# Fitting an antibody to a charged patch on PezA

Charged and polar side chains are comfortable in water, and a binder that covers them must replace the hydrogen bonds it takes away. That was the problem at this site on the antitoxin PezA from Eubacteriales, where acids, bases and amides lay among hydrophobic groups on helices and loops.

The target sequence: MEKMKNEYSKIVGNNIRKYREMNYMNQTELANRIGVKQAAISLYENGDRDPSTEMIYKICDTLQIDFNELFNPIGVL

The starting antibody Fv: VH: DVQLQESGPGLVKPSQSLSLTCTVTGYSITSSIELNWIRQFPGNKLEWMGYIKSIGITSYNPSLKSRISITRDTSKNQFFLQLNSVTTEDTATYYCAIDRVGKDYWGQGTLVTVSA VL: DIVLTQSPTIMSVSPGEKVTLTCSASSSVDDAVMYWYQQKPGSSPKVWIYSASKLASGVPARFSGSGSGTSYSLTISSMEAEDAASYFCLQLYLMLYTFGGGTKLELK

All structures and binding outcomes here were computed, and none was measured. HC and LC mark the antibody's heavy and light chains, numbered sequentially rather than by an antibody scheme. Each candidate was made from the best design so far, called the reference.

## 1. HC Asp99Glu and HC Val101Trp

Introduced into the starting design, HC Asp99Glu and HC Val101Trp had essentially no effect on predicted binding. In CDR-H3, the longer acid kept the salt bridge to target Arg33. The valine had grazed target Asn23, Met25 and Glu29, whereas tryptophan rested against target Gln64. Neither mutation was kept.

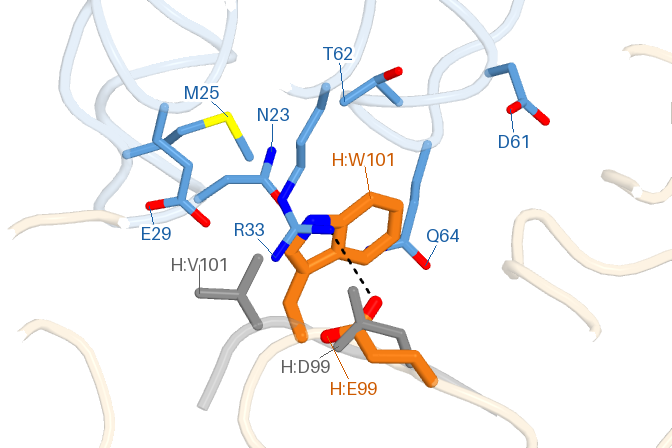
HC Asp99Glu and HC Val101Trp, with old side chains gray, new ones orange, and target residues including Arg33 and Gln64 blue. Only one of the repeated predictions is pictured each time, with dashes for its possible hydrogen bonds; the discussion ignores those that don't recur across predictions.

## 2. HC Ile33Leu and HC Lys53Asn

With HC Ile33Leu and HC Lys53Asn in place, the antibody was predicted to bind worse, and the reference stood. The isoleucine had leaned on target Thr62, and the lysine had paired with target Asp61. Losing that salt bridge may have mattered, but the candidate could not be placed reliably.

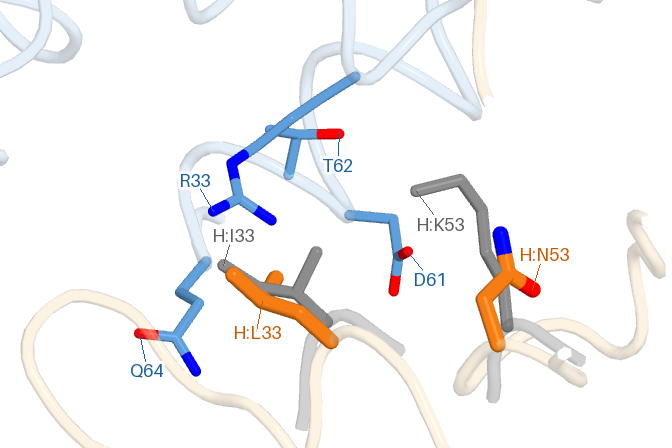
HC Ile33Leu and HC Lys53Asn near target Asp61 and Thr62.

## 3. HC Ile33Arg and LC Met95His

Computed binding after HC Ile33Arg and LC Met95His was much weaker, so both were dropped. The CDR-L3 methionine had lain against target Ile34 and Gly35, with a main-chain hydrogen bond to target Asn32. Both mutations put polar groups where hydrophobic ones had packed, a possible cause that no dependable structure could confirm.

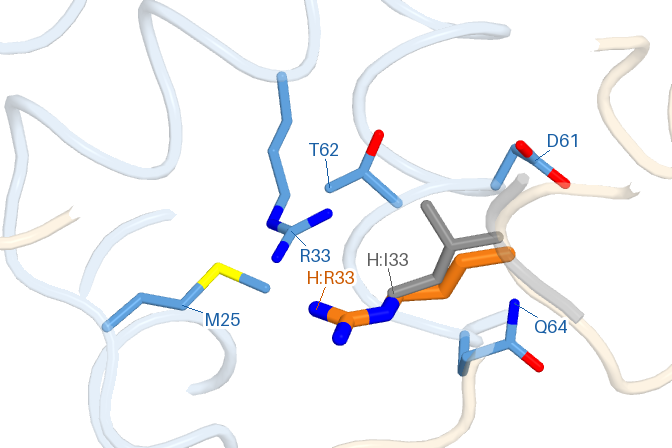
HC Ile33Arg near target Met25, Arg33 and Thr62.

## 4. HC Tyr51His and LC Val33Arg

HC Tyr51His and LC Val33Arg made predicted binding far weaker and were discarded. The tyrosine had only brushed target Arg33, while the valine had sat against target Glu29. Arginine might seem a natural partner for that acid, but perhaps needed too much room; its placement remained uncertain.

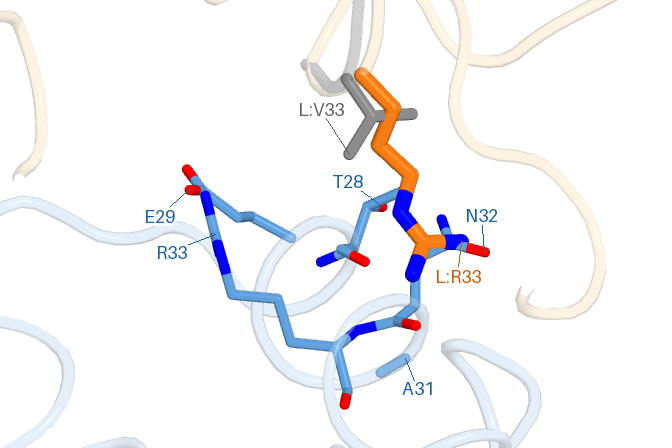
LC Val33Arg, overlaid on the reference pose, near target Thr28, Glu29 and Asn32.

## 5. HC Ile33Val and LC Asp30His

Placed in the reference, HC Ile33Val and LC Asp30His shifted modelled binding unfavorably and were not retained. Valine shortened the side chain touching target Thr62, and histidine replaced a hydrogen-bond partner of target Thr28. Either could have been responsible, and the new contacts were unresolved.

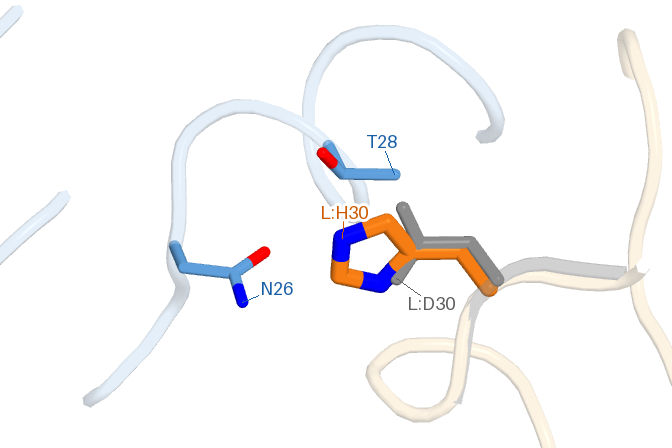
LC Asp30His beside target Asn26 and Thr28.

## 6. LC Val33Asn and LC Leu94Thr

Introducing LC Val33Asn and LC Leu94Thr severely impaired predicted binding, leaving the reference unchanged. The valine had contacted target Glu29, and the leucine had covered target Gly35 and Val36. No trustworthy pose emerged, so disrupted packing was only an inference.

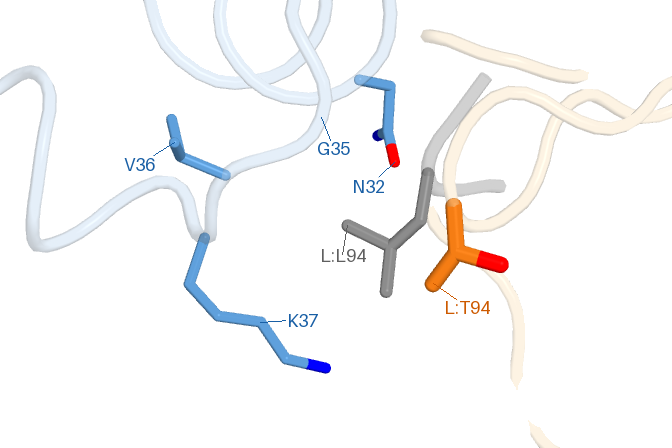
LC Leu94Thr, overlaid on the reference pose, near target Asn32, Gly35 and Val36.

## 7. HC Ser54Phe and LC Val29Asp

With HC Ser54Phe and LC Val29Asp, the antibody was expected to bind far better, and it became the reference. Local contacts did not explain why. In CDR-H2, serine's hydrogen bond to target Asp61 gave way to a glancing touch, and neither residue at LC position 29 held a steady contact.

Elsewhere, HC Ile33 gained packing against target Arg33, HC Val101 against target Met25, and HC Lys53 hydrogen-bonded to target Thr62. LC Asp30 and LC Leu92 lost some packing. The interface may have resettled, but neither mutation could be credited alone.

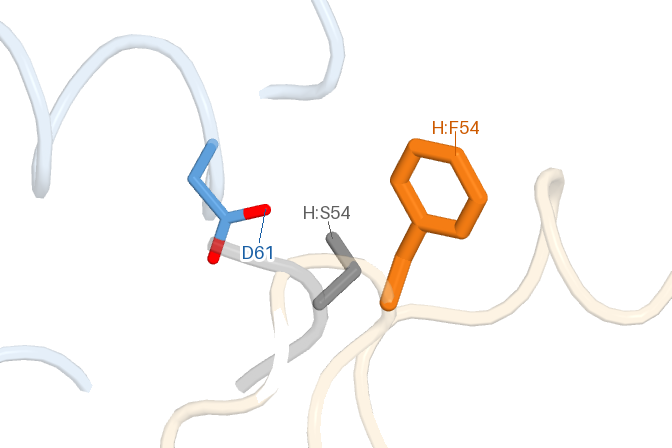
HC Ser54Phe beside target Asp61.

## 8. HC Ile55Phe and HC Arg100Lys

Predicted binding after HC Ile55Phe and HC Arg100Lys was stronger, and both were carried forward into a new reference. The isoleucine had touched target Tyr57 and Asp61. Phenylalanine kept those contacts, reached target Cys60 and Phe67, and added a backbone hydrogen bond to target Asp61.

The broader ring plausibly covered this largely hydrophobic patch better. However, the CDR-H3 mutation may also have contributed, exchanging a hydrogen bond to target Asn23 for one to target Gln64.

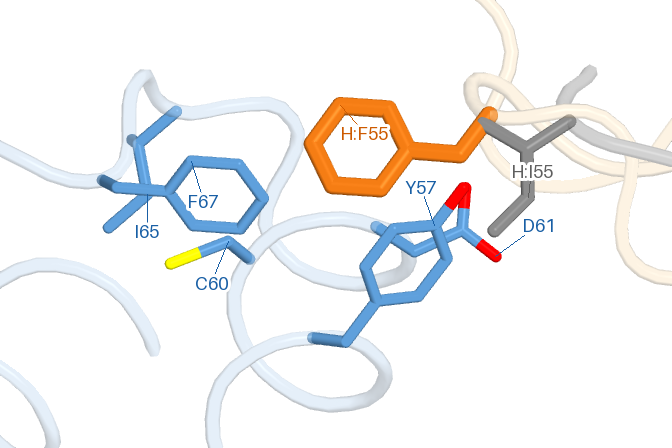
HC Ile55Phe among target Tyr57, Cys60, Asp61 and Phe67.

## 9. LC Tyr35Asn and LC Ser51Ala

LC Tyr35Asn and LC Ser51Ala made computed binding much weaker and were set aside. The tyrosine had hydrogen-bonded to target Glu29 and Arg33, while the serine had merely skimmed target Asn26 and Glu29. Asparagine was probably too short to stand in, though the candidate's position was uncertain.

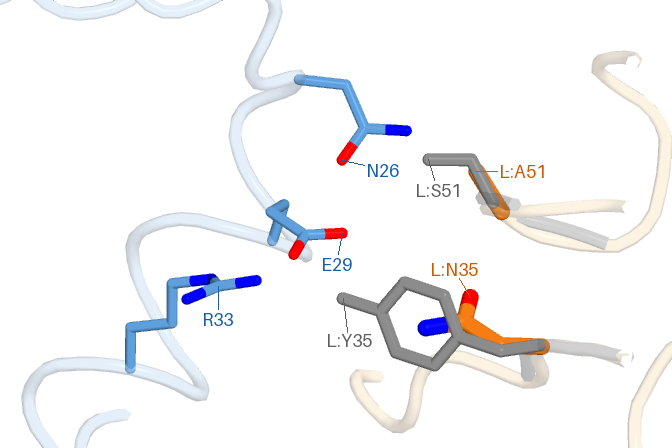
LC Tyr35Asn and LC Ser51Ala, overlaid on the reference pose, with target Asn26, Glu29 and Arg33.

## 10. HC Tyr51Pro and LC Tyr35Phe

In the reference, HC Tyr51Pro and LC Tyr35Phe shifted predicted binding sharply for the worse, so neither stayed. Without the hydroxyl, LC Phe35 lost the hydrogen bonds to target Glu29 and Arg33, again suggesting that they mattered. Proline gave up a faint contact with target Arg33 and may also have distorted CDR-H2, where HC Phe55 and HC Ile57 lost some packing.

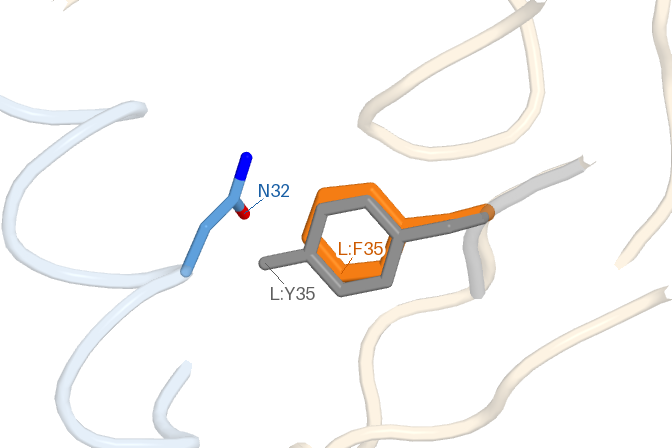
LC Tyr35Phe with target Asn32, the reference antibody overlaid on the candidate's pose.

## 11. HC Thr30Glu and LC Tyr97Phe

Introduced together, HC Thr30Glu and LC Tyr97Phe impaired modelled binding and were dropped. The contacts offered little explanation: glutamate preserved the backbone hydrogen bond to target Gln64, and either aromatic ring only grazed target Arg33.

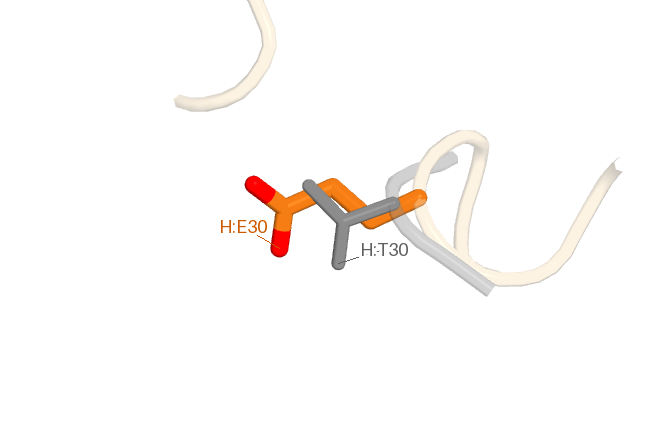
HC Thr30Glu, with no target residue near enough to draw.

## 12. HC Phe54Ile and LC Tyr93Phe

With HC Phe54Ile and LC Tyr93Phe, the antibody was predicted to bind about as well, and the reference remained. Isoleucine kept the backbone hydrogen bond to target Asp61 but lost the ring's packing against target Asp61 and Gln64. LC Phe93 lost the hydrogen bond to target Lys37, and the CDR-H1 backbone released target Gln64.

New hydrogen bonds may have compensated, linking the HC Phe55 backbone to target Tyr57 and LC Tyr97 to target Arg33.

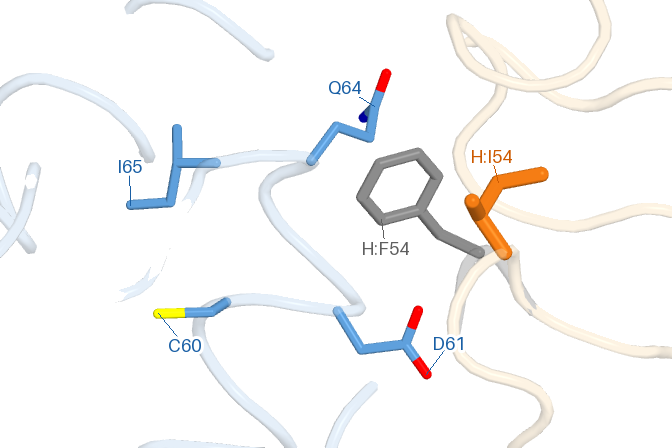
HC Phe54Ile near target Asp61 and Gln64.

## 13. LC Leu94Phe and LC Tyr97Phe

Expected binding after LC Leu94Phe and LC Tyr97Phe was weaker, and neither was kept. LC Phe94 retained leucine's contacts and also reached target Lys37, while LC Phe97 stayed at the fringe of target Arg33. Across the interface, however, CDR-H1 lost its backbone bonds to target Gln64. The missing tyrosine hydroxyl, shared with candidate 11, was another possible cause.

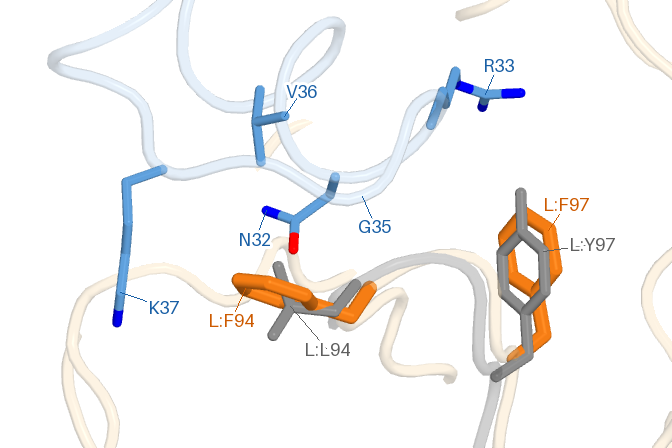
LC Leu94Phe and LC Tyr97Phe with target Arg33, Gly35, Val36 and Lys37.

## 14. LC Asp29Thr and LC Tyr97Ala

LC Asp29Thr and LC Tyr97Ala made predicted binding far weaker and were discarded. In the current reference, LC Asp29 formed a salt bridge with target Lys37, which neutral threonine could not replace. Alanine lost the light touch on target Arg33, and some heavy-chain contacts with target Gln64 and Glu29 vanished. Losing the charge, the ring's structural support, or both could have explained the result.

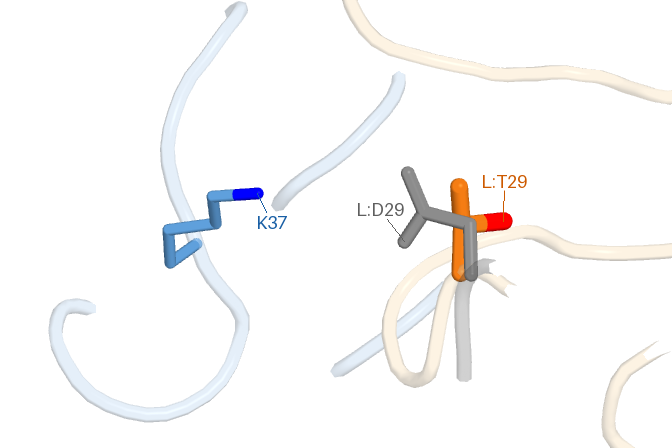
LC Asp29Thr beside target Lys37.

## 15. LC Val33Asn and LC Leu94Ile

Placed in the reference, LC Val33Asn and LC Leu94Ile shifted computed binding steeply downward and were not adopted. Valine had nestled against target Thr28, Glu29 and Asn32; asparagine kept much of that packing and added hydrogen bonds to target Glu29 and Asn32. Those bonds may not have repaid the cost of removing an amide from water. Meanwhile, isoleucine lost leucine's contact with target Val36.

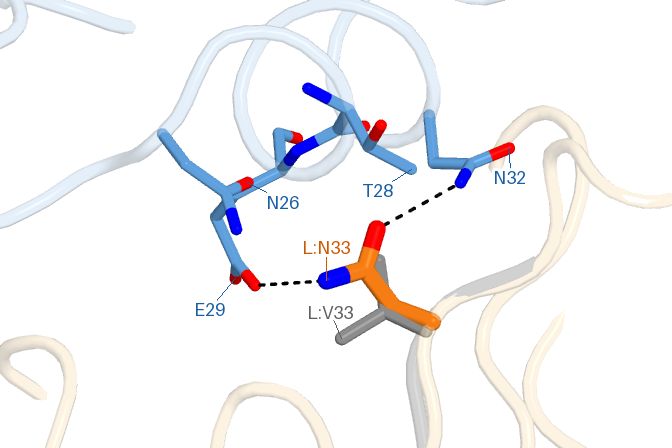
LC Val33Asn among target Thr28, Glu29 and Asn32.

## What this target wants from a binder

Candidate 8 was the best overall, carrying HC Ser54Phe, HC Ile55Phe, HC Arg100Lys and LC Val29Asp. Its predicted binding was far better than the starting design's, with moderate confidence in the modelled interface.

Its sequence: VH: DVQLQESGPGLVKPSQSLSLTCTVTGYSITSSIELNWIRQFPGNKLEWMGYIKFFGITSYNPSLKSRISITRDTSKNQFFLQLNSVTTEDTATYYCAIDKVGKDYWGQGTLVTVSA VL: DIVLTQSPTIMSVSPGEKVTLTCSASSSDDDAVMYWYQQKPGSSPKVWIYSASKLASGVPARFSGSGSGTSYSLTISSMEAEDAASYFCLQLYLMLYTFGGGTKLELK

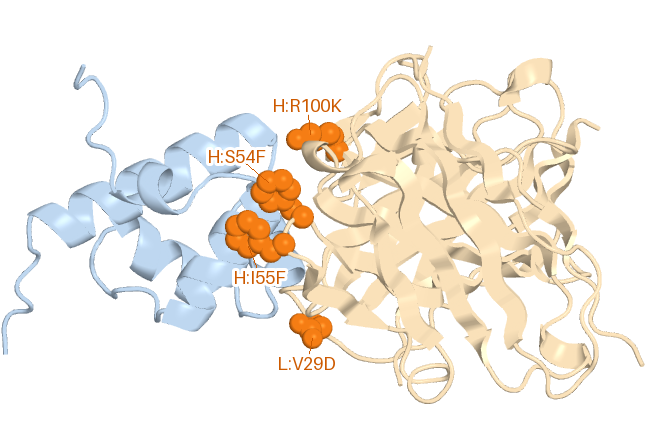
The final complex, with the target pale blue, the antibody pale orange and the mutated side chains as orange spheres.

The predictions favored matching partners for the target's charges: acids at HC Glu34 and HC Asp99 for target Arg33, another at LC Asp29 for target Lys37, and the LC Tyr35 hydroxyl for target Glu29 and Arg33. HC Lys53 and HC Lys100 hydrogen-bonded to target Thr62 and Gln64, respectively, while antibody backbone groups held target Asn32, Asp61 and Gln64.

Around this network, they favored well-fitted hydrophobic side chains: aromatic HC Phe55 against target Tyr57, Cys60 and Phe67; HC Ile33 against target Met25 and Arg33; compact LC Val33 against target Glu29; and LC Leu94 and LC Met95 along target Ile34 to Val36.

They argued against replacing HC Ile33, LC Val33, LC Tyr35 or LC Leu94, even for extra contacts, and against treating the lightly engaged HC Tyr51 and LC Tyr97 as expendable. Because mutations always came in pairs, each single-position preference remained an inference.